# Minibinder against L-rhamnose mutarotase from Bacteroidota

Target sequence: MKRILQFTIICLTAVISNACQRETVQFDEYVFAIQLVNDPIKIQEYIAHHKTVWPEVEAGFRKAGYTSIRLYRFENYVTMVIKVPRGTDIRKIATNEALNTEKIKAWNKLMATYQQGLPGAGTWVAMDKLYEFQNPK

Starting binder: DEELIERLEKLVKKDKPDYEEMYQVFKKLIKKLGGGGLSPEDQQFLSMVAMVLYAGAKADGDDDDEEFNKEARRLLRRALRILRAAARRRRQQ

The predicted pose of the binder on its target:
Amino acid sequence: MKRILQFTIICLTAVISNACQRETVQFDEYVFAIQLVNDPIKIQEYIAHHKTVWPEVEAGFRKAGYTSIRLYRFENYVTMVIKVPRGTDIRKIATNEALNTEKIKAWNKLMATYQQGLPGAGTWVAMDKLYEFQNPK
Amino acid sequence: DEELIERLEKLVKKDKPDYEEMYQVFKKLIKKLGGGGLSPEDQQFLSMVAMVLYAGAKADGDDDDEEFNKEARRLLRRALRILRAAARRRRQQ
């Protein structure tokens, strides 16, 4: 009786430990910000272009190894949240030829017409993580 | 701006790249020189170079990547040519 009960408790503990490990986050996250040209018409055009991103651009994102890319906007500020598989060497993404096709260059040139010039943060600026709360549920 | 360009040129020549310092100097240069006359193509190229330097800085302490270092150095030398031309135009105004 006691030996059987002791064995059951040990097995249950092992199962609980594995379940907790499977809930570990499986990606690395990078966050960037940019300013748009503060013109209501250009802001609406920028939004409209992101309703249907060119398929060749999204194909480049997949080939480069992005897990997801999300854009959020407040007024003329845009935040980009990029997720990649955990442990990804982002040097390989930054220089990936799949992001340097003629279609992606054309898309980036089009996007640049909506973004402020370099003094106005026309280039994406990396953001540092300030805080994180994780609920271990 | 001439001091920042010279500093970046010296950083590019170092055998062991210091991507964090290169990134910080490069951002200051873009902020100072980006206000005048850069084509959309040059602006996009400089933006890409900033991202390459950022990626190098985030990988600091990882295994060396000679292929990445060679490409980053090539891109940064081209970016320096663009920035020097912008600095000359600003001084003549």
């Amino acid at each position: 009786m006691k030996r059987i009960l002791q064995f059951t408790i040990i097995c249950l503990t092992a199962v609980i430990s594995n379940a907790c490990q499977r809930e570990t986050v499986q990606f690395d996250e990078y966050v960037f910000a940019i300013q748009l040209v503060n013109d209501p018409i250009k802001i609406q055009e920028y939004i409209a272009h992101h309703k249907t991103v060119w398929p060749e651009v999204e194909a480049g994102f997949r080939k480069a190894g992005y897990t997801s890319i999300r854009l959020y906007r407040f007024e003329n500020y845009v935040t980009m949240v990029i997720k990649v598989p955990r442990g990804t060497d982002i040097r390989k993404i930054a220089t990936n030829e799949a992001l340097n096709t003629e279609k992606i260059k054309a898309w980036n040139k089009l996007m640049a017409t909506y973004q402020q010039g370099l003094p106005g943060a026309g280039t994406w600026v990396a953001m540092d993580k300030l805080y994180e709360f994780q609920n271990p549920k | 701006d001439e001091e920042l360009i010279e500093r970046l040129e010296k950083l590019v020549k170092k055998d062991k790249p210091d991507y964090e310092e290169m990134y910080q100097v490069f951002k200051k240069l873009i902020k100072k020189l980006g206000g005048g006359g850069l084509s959309p193509e040059d602006q996009q190229f400089l933006s890409m170079v900033a991202m390459v330097l950022y990626a190098g800085a985030k990988a600091d302490g990882d295994d060396d990547d000679e292929e990445f270092n060679k490409e980053a150095r090539r891109l940064l030398r081209r970016a320096l040519r663009i920035l020097r031309a912008a600095a000359r135009r600003r001084r003549q105004q």

All structures and substitution effects were inferred from computational predictions, and none was measured.

## Helix 3 and the flanking loops

The first variant, V52L+Y54K, greatly worsened predicted binding relative to the starting design, which remained the template (the best design so far). In binder helix 3, V52 had rested on target A94, and Y54 on target Y30, F32 and A126. The variant could not be placed reliably, so its contacts were unknown. Losing a ring from this hydrophobic patch was a plausible cause, though the larger leucine may have contributed.

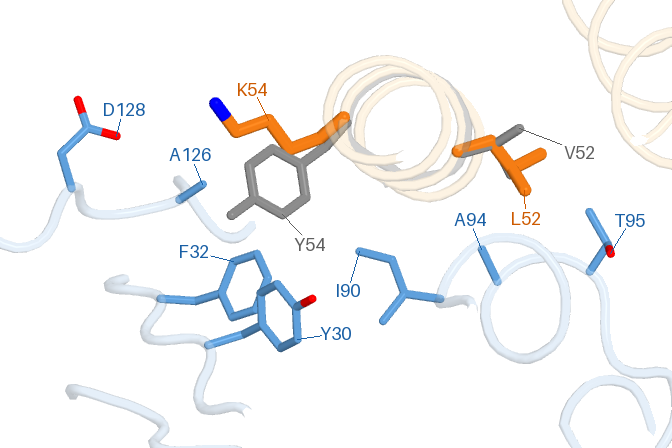
V52L+Y54K laid onto the earlier pose, with old side chains in gray, new ones in orange, and target residues including Y30, F32, A94 and A126 in blue. Throughout, dashed lines are the polar contacts of just the one model drawn; the text counts only contacts that most of the models share.

Following G34V+D65E, both in binder loops, the modelled complex was less stable, and the template was retained. V34 reached target G122. D65 had lain against target R91 and formed a salt bridge with K92, whereas E65 only grazed R91. Binder D63 also lost its backbone hydrogen bond to R91, suggesting that this loop depended on more than charge.

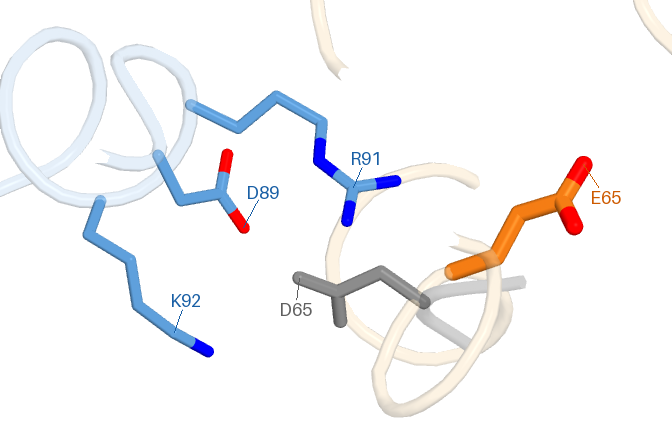
D65E beside target D89, R91 and K92.

For K27L+Y54W, the predicted outcome was a gain of affinity, and this became the template. L27, in binder helix 2, only brushed target V125. W54 kept the tyrosine's contacts and added target I90, which binder K58 no longer touched. Binder Y23 gained a hydrogen bond to the backbone of target A126, and binder I30 met target T123. The larger ring probably covered the patch better, although neither substitution was tried alone.

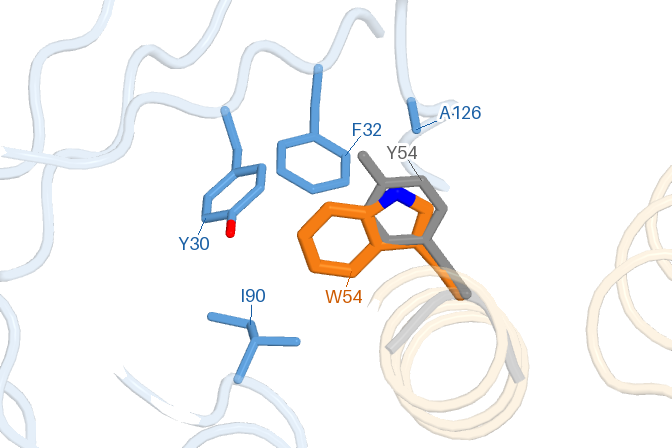
Y54W with target Y30, F32, I90 and A126.

Under K31Q+F68K, interaction with the target was predicted to be strongly disfavoured, so neither was kept. Binder residue 31 moved from target P119 to G120 and A121. F68, in binder helix 4, had covered target R91 and T95; K68 formed a salt bridge with target D89 but brought positive charge near R91. The pose shifted, and binder W54 and A55 both left target I90, losses that the salt bridge apparently could not offset.

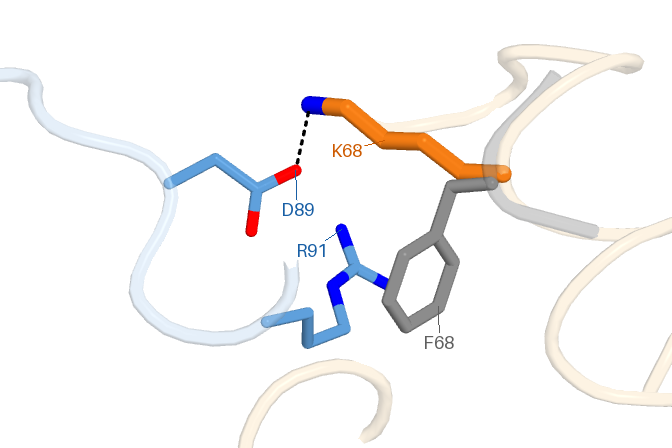
F68K near target D89 and R91, with the old binder laid onto the new pose.

## The centre of helix 3

M51D+A59D made predicted binding much worse and was discarded. Binder M51 had lain against target F32, which D51 scarcely reached. D59 gained a salt bridge with target R91 but sat near the like charge of target D89. Placing a carboxylate beside a hydrophobic surface strips away water with little in return, which may explain part of the loss.

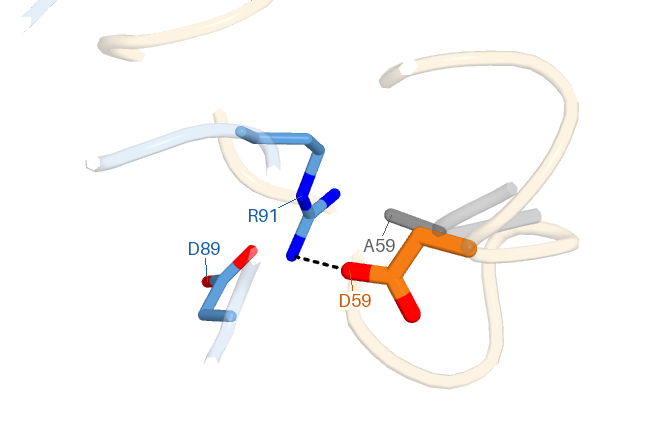
A59D with target D89 and R91.

After M51F+G56D, the modelled complex was far less stable, and the template stood. Binder F51 touched target A94 as well as F32, while D56, like the glycine, only skimmed target R91. Binder K31 moved from target P119 to A121. These contacts did not explain so large a drop.

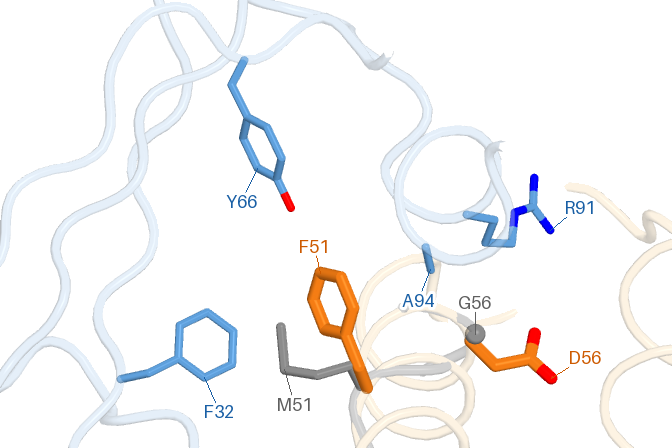
M51F+G56D with target F32, Y66, R91 and A94.

The prediction for M48K+M51F was a gain of affinity, making it the new template. Binder F51 again spanned target F32 and A94, and K48 lightly touched target N100, where methionine had made no steady contact. Binder Q44 gained target K109, while K31 left target P119. The ring plausibly filled the hydrophobic surface better, though K48 may also have helped. With F51 common to both variants, G56D became the likelier cause of the preceding loss.

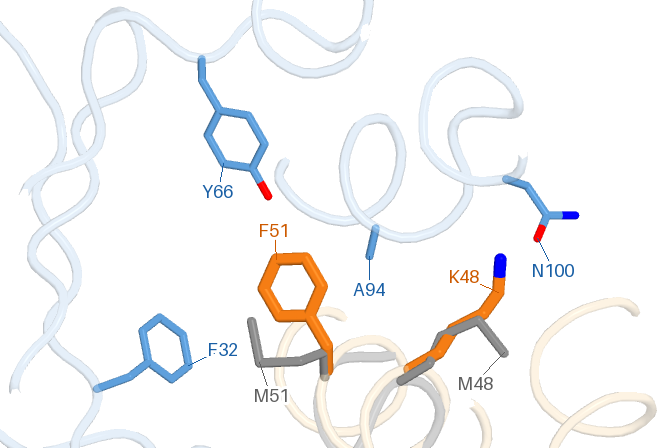
M48K+M51F with target F32, Y66, A94 and N100.

## Helices 2 and 4 and the aromatic contacts

With I30L+F68A, binding was expected to be strongly disfavoured, and the variant was dropped. Binder I30 had only grazed target T123 in this template, whereas L30 settled against A121 and T123. However, binder A68 lost target T95 and hardly reached R91, and binder D65 stopped packing against R91. Removing the ring probably outweighed any benefit at helix 2.

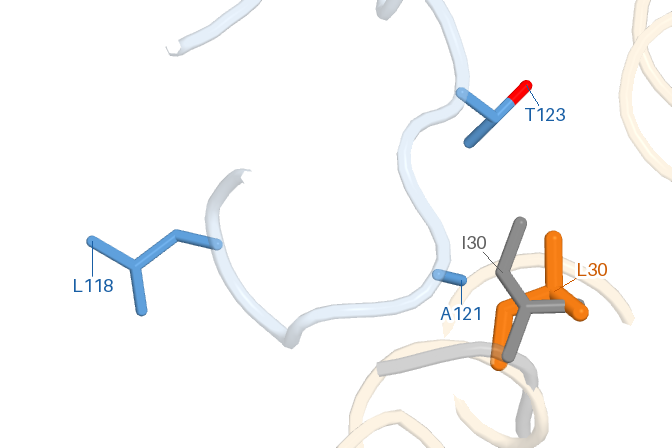
I30L beside target L118, A121 and T123.

F51L+F68H worsened predicted binding, leaving the template unchanged. Binder L51 still met target F32 and A94, but the smaller, more polar H68 kept only R91 and lost T95. A new hydrogen bond from binder K48 to target N100 and a salt bridge from binder D65 to target R91 apparently did not compensate.

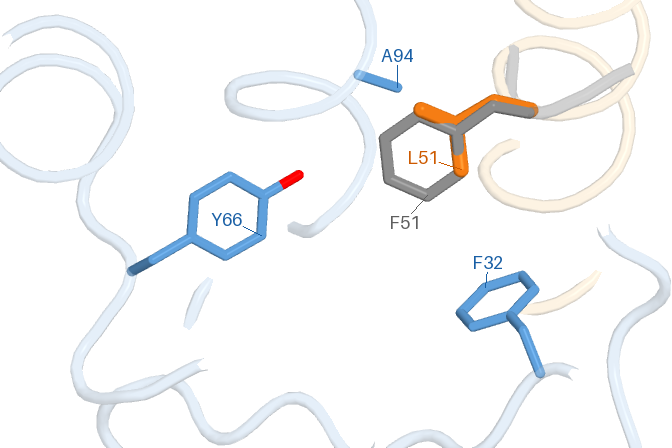
F51L with target F32, Y66 and A94.

Following I30M+R81P, the modelled complex was about equally stable, and the template was kept. Binder M30 reached target A121 and T123, much as leucine had. Position 81, in binder helix 4, made no steady target contact before or after. Proline usually disrupts helices, so this result was no assurance that the binder would fold well.

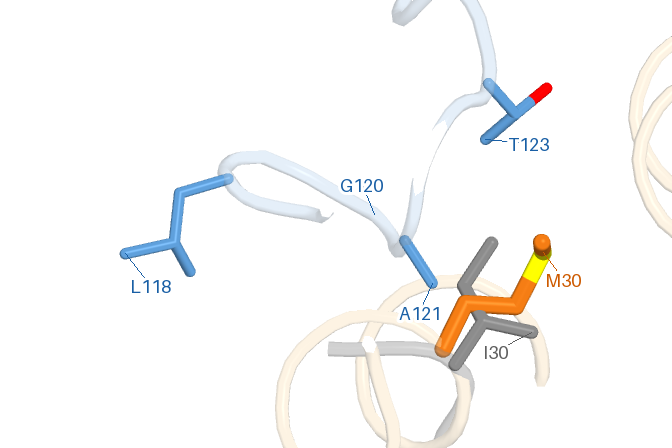
I30M with target L118, G120, A121 and T123.

For G35K+F51V, a loss of affinity was predicted, and neither was adopted. K35, in a binder loop, brushed target V37, Q115 and Q116. Binder V51 lost target F32 and only just reached A94, although binder K48 again hydrogen-bonded to target N100. Valine seemed too short to span this surface, and it is also a relatively poor helix former.

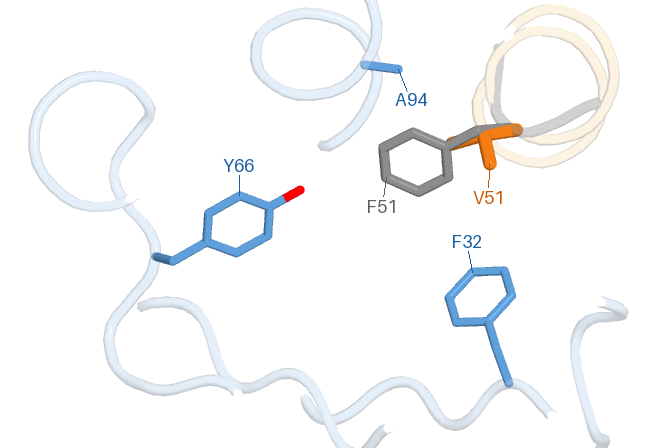
F51V with target F32, Y66 and A94.

Under G34H+F68A, the predicted interaction was disfavoured, so the template remained. Binder H34 lay against target Q116 and G122, where glycine had made no steady contact. Binder A68 again lost target T95 and most of its contact with R91. The missing ring was the shared feature of both F68A variants, though their losses differed in size.

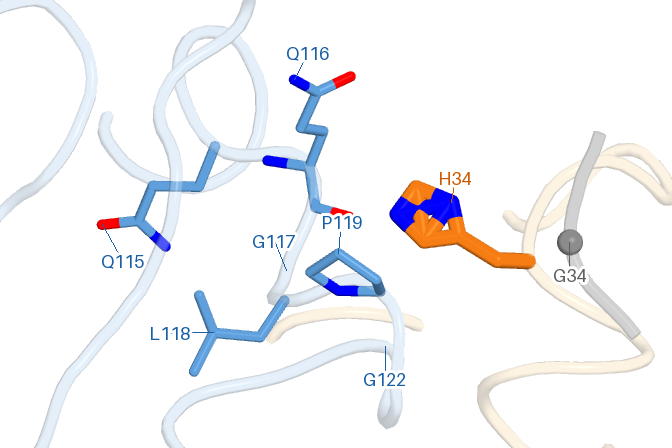
G34H beside target residues including Q115, Q116 and G122.

## The target helix from I90 to T95

V52Y+A55V sharply worsened predicted binding and was set aside. Binder Y52 kept target A94 and T95 and added a hydrogen bond to the A94 backbone. Binder V55 added target A94 to the alanine's contacts with I90 and R91, while binder K58 moved from target Y30 to I90. The extra contacts did not explain the loss, but larger side chains may have crowded two closely fitted helices.

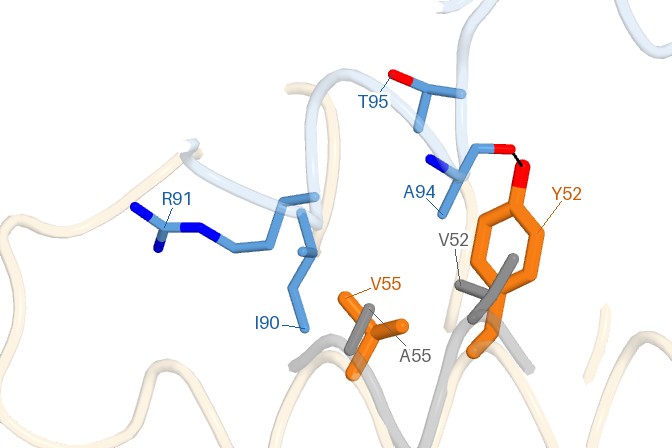
V52Y+A55V against target I90, R91, A94 and T95.

After G56Y+F68Y, the modelled complex was much less stable, and the template was retained. Both binder tyrosines lay against target R91, but position 68 lost target T95. Binder D63 lost its backbone hydrogen bond to R91, D65 its packing there, and Q44 its contact with target K109. Added bulk around the arginine may have displaced the binder's acidic loop.

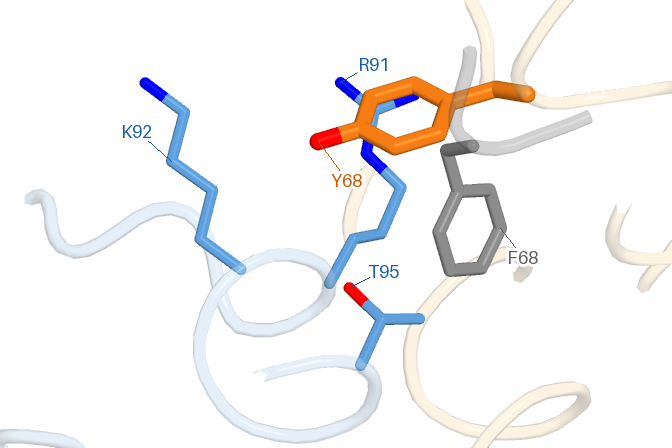
F68Y with target R91, K92 and T95.

## The rim of the interface

The predicted outcome of G34R+A59V was essentially no change in affinity, and neither was carried forward. Binder R34 hydrogen-bonded to the backbone of target Q115, Q116 and G122, while binder V59 rested on target R91 as alanine had. Exposed hydrogen bonds compete with water and may have added little, although the two substitutions could also have cancelled out.

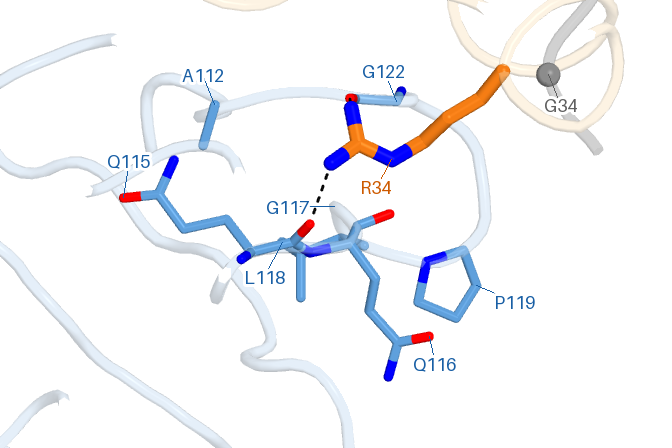
G34R with target residues including Q115, Q116 and G122.

Under G35K+E41Y, predicted binding was largely unaffected, and the template stayed. Binder K35 gained a hydrogen bond to the backbone of target Q115. Y41, in binder helix 3, only grazed target K109, as the glutamate had in this template. The apparent tolerance of K35 pointed to F51V as the likelier cause of the earlier G35K+F51V loss.

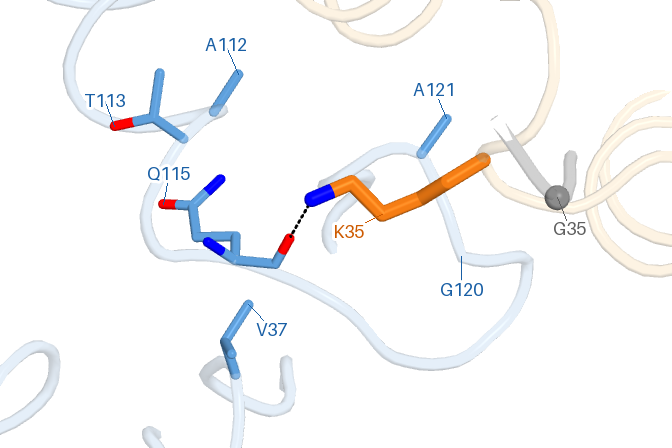
G35K near target V37, T113 and Q115, with the old binder laid onto the new pose.

## What the predictions favoured

The best design carried K27L+M48K+M51F+Y54W. It had a confidently modelled interface and was predicted to bind far better than the starting design.

Final binder: DEELIERLEKLVKKDKPDYEEMYQVFLKLIKKLGGGGLSPEDQQFLSKVAFVLWAGAKADGDDDDEEFNKEARRLLRRALRILRAAARRRRQQ

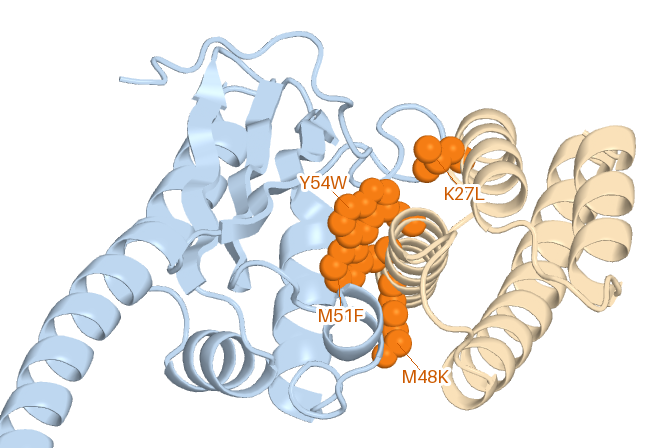
The final complex, with the target in pale blue, the binder in pale orange and side chains that differ from the start as orange spheres.

The predictions favoured large aromatic side chains on the target's hydrophobic surface: binder W54 over target Y30, F32, I90 and A126, and binder F51 across target F32 and A94. Binder F68 appeared to suit target R91 and T95, since every variant replacing it fared worse, although each carried a second substitution.

Against the target helix, they favoured keeping binder V52, A55 and G56 small and leaving D63 and D65 in place beside target R91 and K92. Binder Y23 and S47 supplied hydrogen bonds to target A126 and T123, while additional rim contacts from binder positions 30, 34 and 35 brought no evident gain. The changes to avoid, on these predictions, were charge at binder positions 51 or 54, smaller side chains at 51 or 68, and crowding around target R91 and A94.